# A nanobody against a phage coil-containing protein

The starting design is a 124-residue nanobody modelled against a coil-containing protein from an unclassified Caudoviricetes phage.

Target sequence: MSTNYVLLDNAKGSVECLEHSNKFDLELGVGSVEPHYLSLDNLTLEELKEINQQLTNLISYFDPDYRECKVD

Starting nanobody: QVQLQESGGGLEQAGDSLRLSCAASGLTSSTYAMGWFRQAPGKEREFVAYILSGSGRTYYTNSVKGRFTISRDNAKNTVYLQMNSLKPEDTAVYYCARNDNYLHTNDPEFYNYWGQGTQVTVSS

The two are predicted to dock like this:
Amino acid sequence: MSTNYVLLDNAKGSVECLEHSNKFDLELGVGSVEPHYLSLDNLTLEELKEINQQLTNLISYFDPDYRECKVD
Amino acid sequence: QVQLQESGGGLEQAGDSLRLSCAASGLTSSTYAMGWFRQAPGKEREFVAYILSGSGRTYYTNSVKGRFTISRDNAKNTVYLQMNSLKPEDTAVYYCARNDNYLHTNDPEFYNYWGQGTQVTVSS
């Protein structure tokens, strides 16, 4: 059995993470009438960290204030 | 305040069909998961299905795949569980519930709002 987490849920579709035995499936859903699901299965936590780091790099490139600088 | 009310439970024969309804009241400006759970006598509540309000994504426990369908009517603010090919092991009190945080969407302990339950009994 998996433990399910929802990362995105809107009109474009869904992104979910399904955790099982310390492995992670990233599942994308598109389409509302006949949805198609694609999954990248059995990721390690380290691979999730790699994805997260690249998303952070991407967002920071387009939004320089994403990693807020403290003004103290 | 969110309130949930199930209806549609009853006594059925194995192989029959039954549709449960969950009427929701209360305003919300965000998306959420709506789930169906069931509890048989002497057992803990178990996950049956959920539907995500934003995308319409549905997810089912393995024992009901192909037999049960969760759906939603936004205009009526109502979620349904269509149960086909009923089996005696489907006998339980069925609850609808709402999860607002998207964590553990298949775990009853992570659902914030609950209905009172409706009894489904399936005889062989």

Numbering runs sequentially along each chain, not by an antibody scheme. The nanobody's CDR3 lies along target residues S2 to V6, pairing backbone to backbone, while CDR2 covers a surface that includes the target's D9, G13, E16 and Y37. All structures and binding outcomes here are computed, and none has been measured. Each step alters the nanobody and is compared with the working design, the best so far.

## The rim near target D9

Where T31->N is made, predicted affinity is preserved. Both threonine and asparagine only graze the target's D9 from CDR1, and the working design keeps T31.

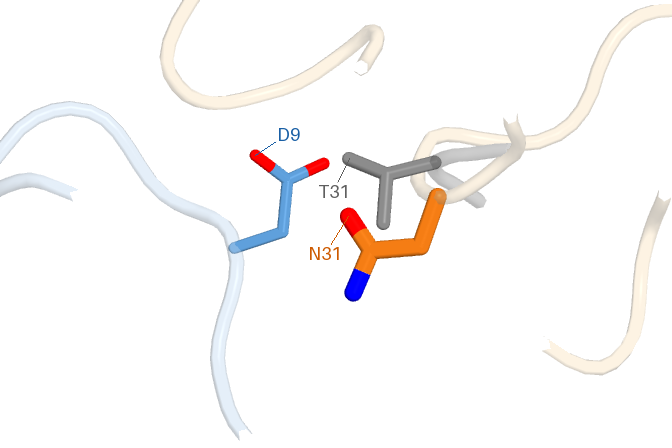
T31->N beside target D9, with the old side chain gray, the new one orange and target residues blue. Each close-up shows one of several predicted models, with close polar atoms joined by dashes; some don't hold up in repeat predictions, and the text doesn't count them.

S53->G is likely a setback, and is dropped. This CDR2 position makes only marginal contact with target D9 either way, so the contacts do not explain the loss. Glycine may make the loop too flexible.

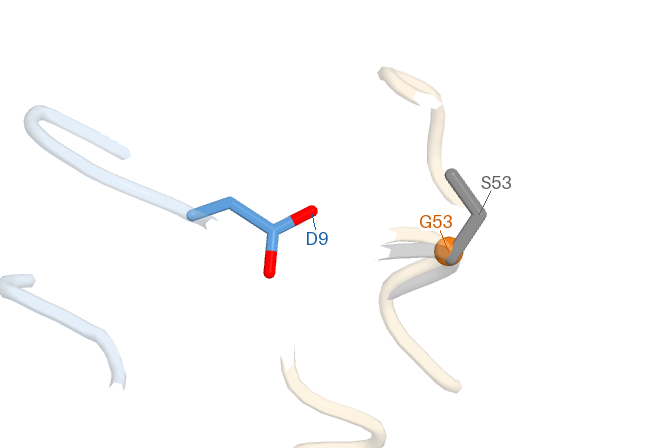
S53->G beside target D9.

## Polar and aromatic contacts of CDR2 and CDR3

The variant S55->L + N106->H is predicted to bind far more weakly than the working design. S55 hydrogen-bonds to target D9 through both backbone and side chain and rests against G13, while N106 hydrogen-bonds to the target's S2 and N4. The variant has no reliable pose, and this step cannot divide the blame. Neither substitution is kept.

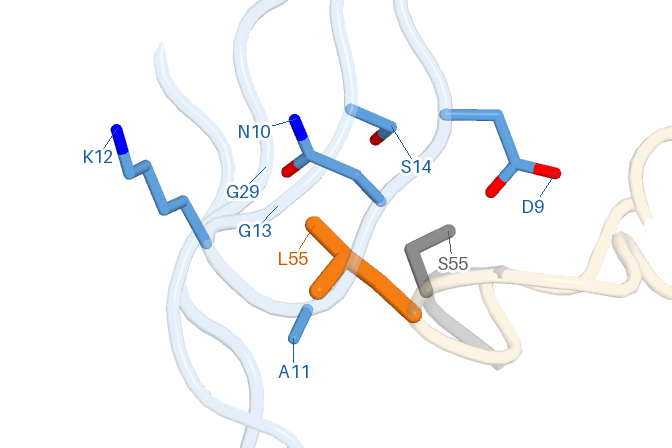
S55->L, laid onto the earlier design's pose, near target D9, N10, G13 and S14.

In the presence of R57->K + Y59->S, modelled binding appears diminished. Lysine keeps arginine's salt bridges to target E16 and E27, but packs against S14 instead of E16 and Y37, while the binder's L52 gains contact with E16. Serine hardly reaches target N4, whereas Y59 packs against N4 and L18 and hydrogen-bonds to S2. Losing the ring is a plausible cause, though lysine may contribute, and both are discarded.

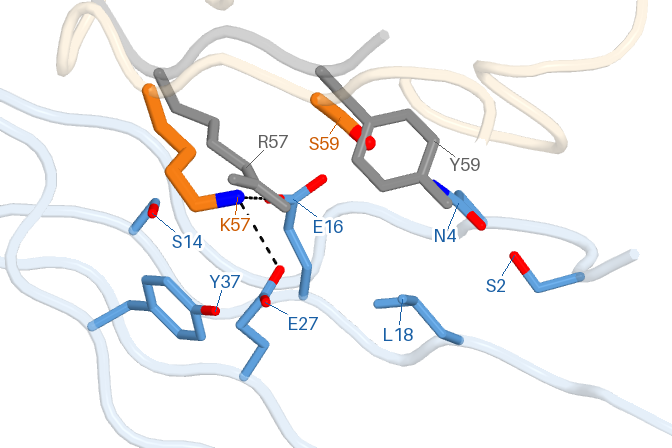
R57->K + Y59->S with target S2, N4, S14, E16, L18, E27 and Y37.

The expected effect of Y59->D on affinity is severely detrimental, and no dependable pose emerges. Like serine, aspartate is probably too short to cover target L18 and reach S2, and it adds negative charge to an already acidic neighborhood. Y59 stays.

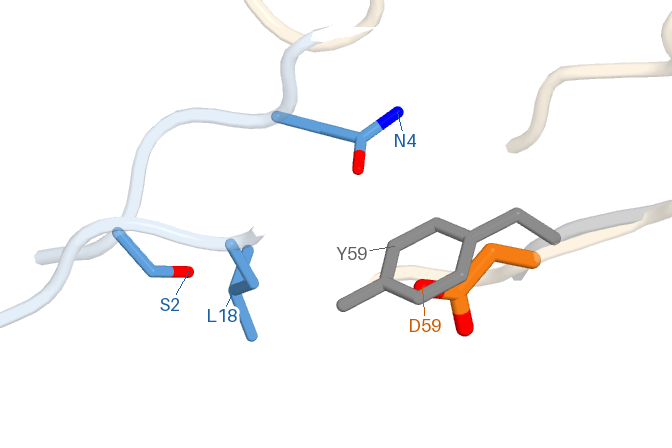
Y59->D with target S2, N4 and L18.

With Y102->L + N106->E, the binder's predicted hold loosens drastically. Y102 pairs with the backbone of target V6, packs against V6 and D9, and hydrogen-bonds to D9. Leucine lacks its hydroxyl, and a glutamate side chain cannot donate hydrogen bonds as N106 does. Either could matter, but the variant cannot be placed with confidence and is set aside.

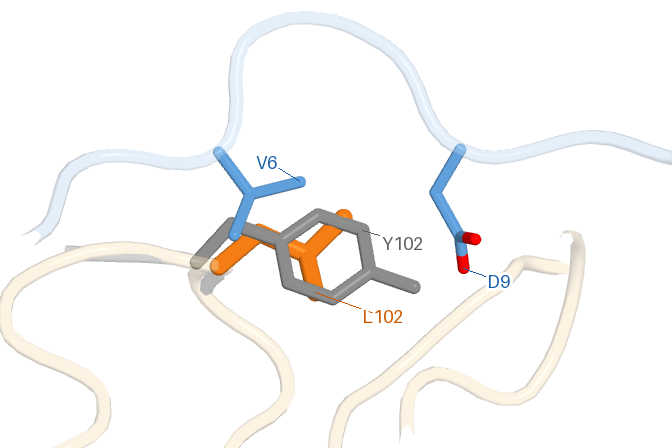
Y102->L with target V6 and D9.

## The N-terminal strand and the acidic face

Where H104->R is made, predicted affinity climbs. Arginine keeps histidine's backbone pairing with target N4 and its packing against T3 and Y5, while giving up a hydrogen bond to Y5. No new contact explains the gain, although positive charge may suit this acidic target. R104 enters the working design.

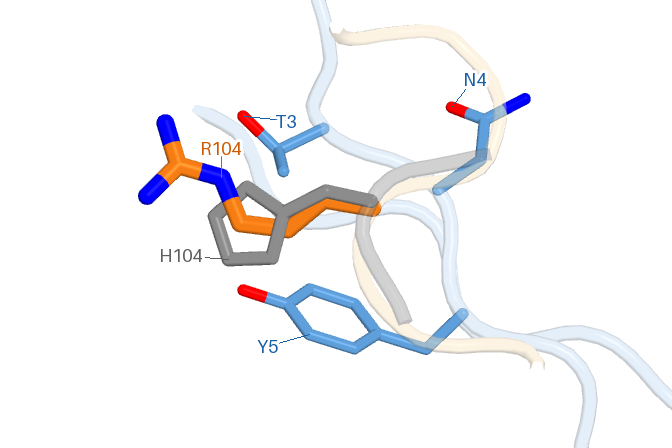
H104->R with target T3, N4 and Y5.

Y50->K is likely a major setback. Tyrosine hydrogen-bonds to both N4 and E16 of the target, and the lysine variant finds no convincing pose. Lysine might seem a natural partner for E16, but a rigid ring holding its hydroxyl between two partners apparently does more. Y50 is retained.

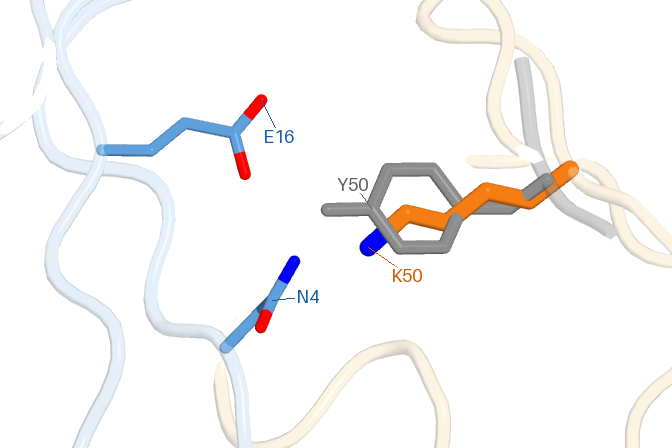
Y50->K with target N4 and E16.

The G54->E variant is computed to bind about as strongly as the working design. The backbone hydrogen bond to target D9 survives, and glutamate adds packing against D9 and N10 without evident benefit. There is room for a side chain, but G54 stays.

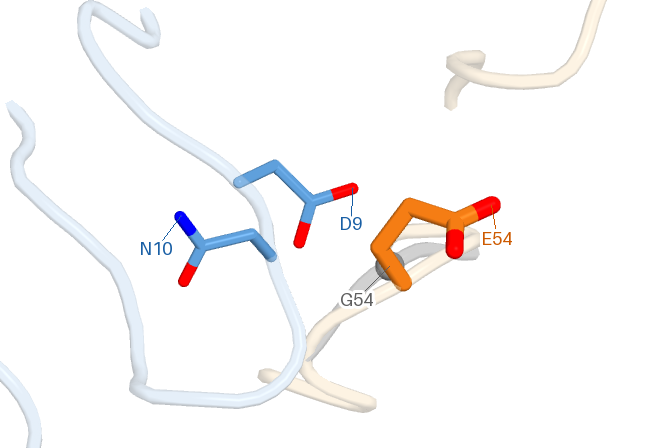
G54->E with target D9 and N10.

In the presence of T31->N + L103->W, predicted binding appears enhanced. N31 now hydrogen-bonds to the backbone of target D9, and tryptophan takes over leucine's packing against target Y5, plausibly with a broader surface. T31->N alone was neutral earlier, which hints at tryptophan, but asparagine made no such bond then and W103 is never tried alone. Both are carried forward.

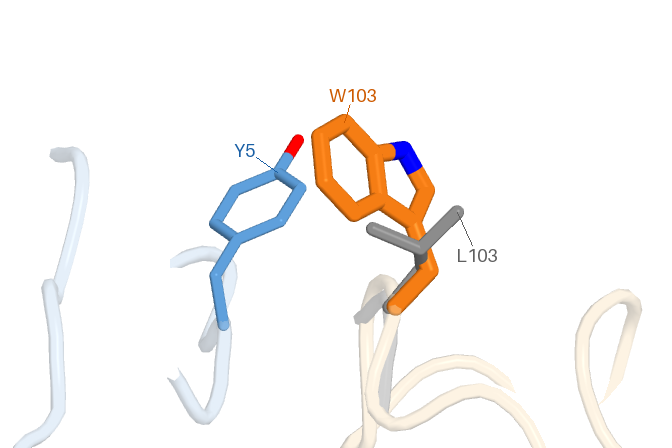
L103->W with target Y5.

## CDR1 and the surface around target Y37

No effect on affinity is expected from Y32->I. Tyrosine and isoleucine alike only brush target D9, so the ring seems to contribute little to the interface. The working design keeps Y32.

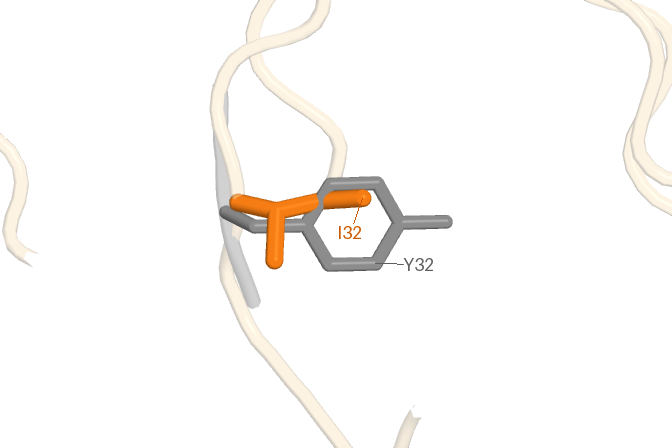
Y32->I, with no target residue close enough to draw.

With R57->M, the modelled hold on the target tightens. Arginine's salt bridges to target E16 and E27 go, as does its packing on E16. Methionine keeps contact with S14 and Y37 and extends to G29, V30 and P35. Nearby, the binder's L52 packs against E16, the T58 backbone hydrogen-bonds to Y37, and S55 pairs with the backbone of N10.

A flexible nonpolar chain seems to fit this patch better than a charged one, perhaps because exposed salt bridges repay little of the cost of shedding water. M57 is adopted.

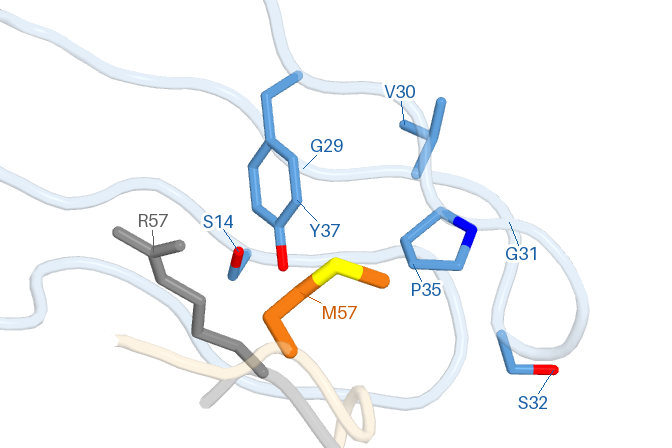
R57->M with target S14, G29, V30, P35 and Y37.

Where Y32->F is made, computed affinity is again preserved. Phenylalanine stays at the fringe of target D9, so the hydroxyl looks dispensable too. Y32 remains.

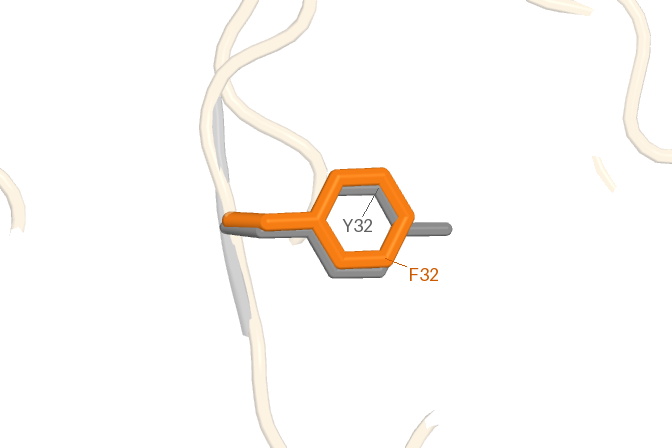
Y32->F, with no target residue near enough to draw.

N31->Q is likely a wash. The longer amide still hydrogen-bonds to the backbone of target D9, and the backbone bond between binder S55 and target N10 disappears at no apparent cost. N31 is kept.

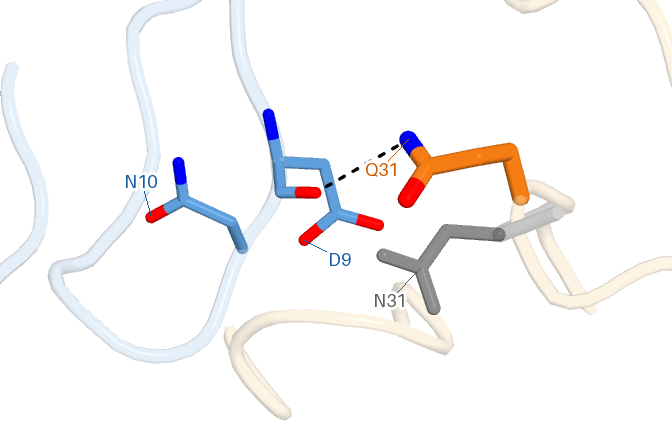
N31->Q with target D9 and N10.

## The CDR2 turn and the CDR3 contact with Y5

With S55->L alone, the binder is predicted to bind far more weakly than the working design. Leucine touches target G13, V30 and S32, but all of serine's hydrogen bonds to D9 and N10 are lost. Binder Y50 also stops packing against E16, and M57 against S14. The bulkier side chain probably pushes the turn out of its seat, which could also account for the earlier result with N106->H. S55 stays.

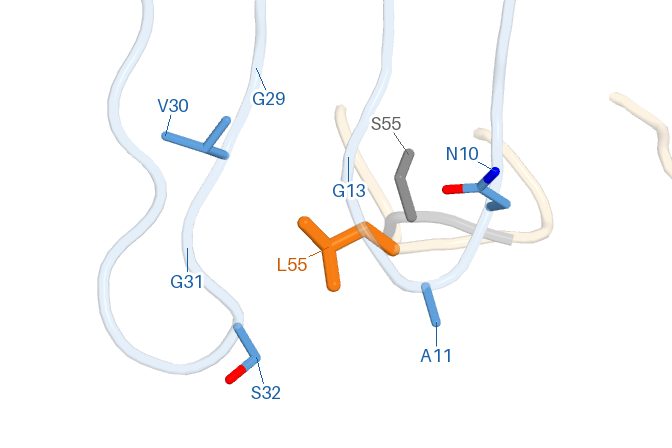
S55->L with target N10, G13, V30 and S32.

In the presence of R104->F, modelled binding appears sharply diminished, with no trustworthy pose. Arginine lies against target T3 and Y5 while pairing with the N4 backbone. Histidine also works there, so a ring as such is probably not the problem, and the site may need a polar or basic group. R104 is retained.

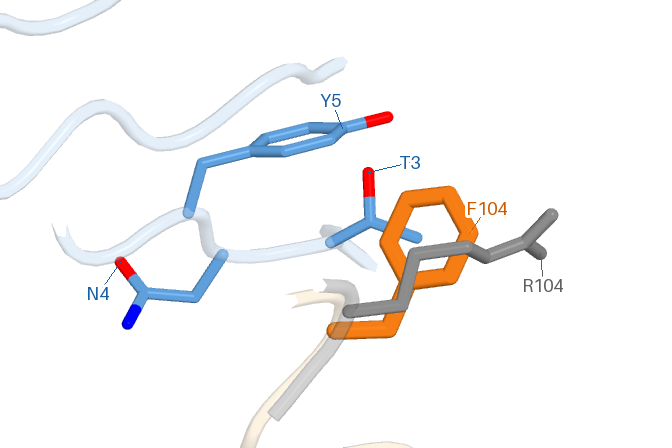
R104->F with target T3, N4 and Y5.

S53->K has no expected effect on affinity. The backbone hydrogen bond that S53 now makes to target D9 fades to a glancing contact, and binder S55 loses its bond to N10. Since lysine is tolerated and glycine was not, the position may simply need a side chain to steady the loop. S53 remains.

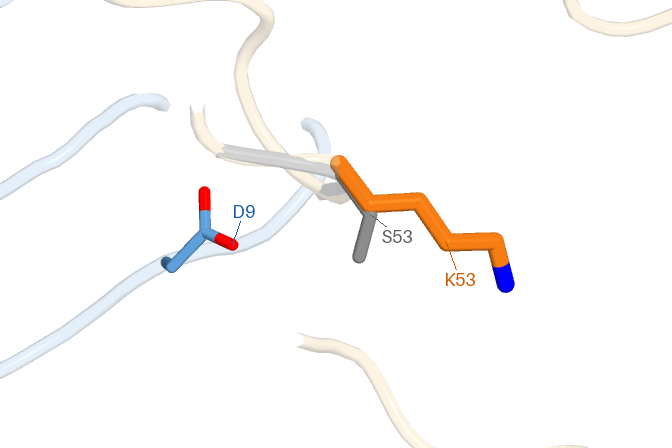
S53->K with target D9.

With G54->D + G56->Y, the predicted hold loosens greatly. D54 keeps the backbone bond to target D9 and packs against D9 and N10, but brings its negative charge close to that of D9. Y56 only skims D9, where glycine had no steady contact. The binder's L52 loses its packing on E16, and S55 its bond to N10. The longer glutamate was tolerated at 54, so the cause could be close-range repulsion, a turn strained by losing G56, or both. Neither is kept.

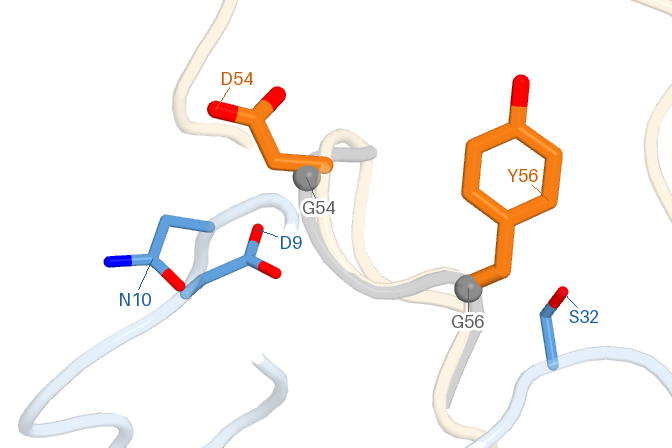
G54->D + G56->Y with target D9, N10 and S32.

## What the target asks of a binder

The best design carries T31->N + R57->M + L103->W + H104->R. It is predicted to bind far better than the starting nanobody, with a confidently modelled interface.

Final nanobody: QVQLQESGGGLEQAGDSLRLSCAASGLTSSNYAMGWFRQAPGKEREFVAYILSGSGMTYYTNSVKGRFTISRDNAKNTVYLQMNSLKPEDTAVYYCARNDNYWRTNDPEFYNYWGQGTQVTVSS

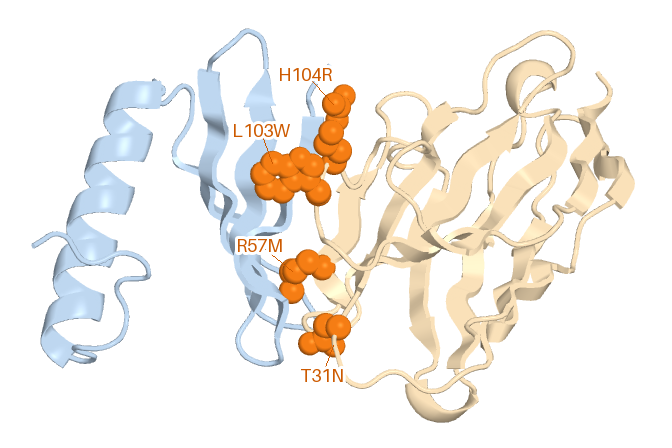
The final complex, with the target pale blue, the binder pale orange and side chains that differ from the start as orange spheres.

The predictions favor a CDR3 that pairs with the backbone of target N4 and V6. Arginine at 104 does better than histidine and far better than phenylalanine, and tryptophan at 103, gained together with N31, lies against target Y5. Y102 and N106 are sensible to keep for their hydrogen bonds, though neither is changed alone.

In CDR2, the models favor tyrosines at 50 and 59 to cover target N4, E16 and L18, a small hydrogen-bonding serine at 55 for D9, and nonpolar methionine at 57 for the patch around V30, P35 and Y37. Positions 31 and 32 tolerate the alternatives tried, as does 54 with glutamate.

The changes to avoid, by these predictions, are glycine at 53, leucine at 55, phenylalanine at 104, charged replacements for Y50 or Y59, and aspartate at 54 combined with tyrosine at 56. Although the target is acidic, positive charge is no general recipe, and local shape and hydrogen bonding appear to matter more.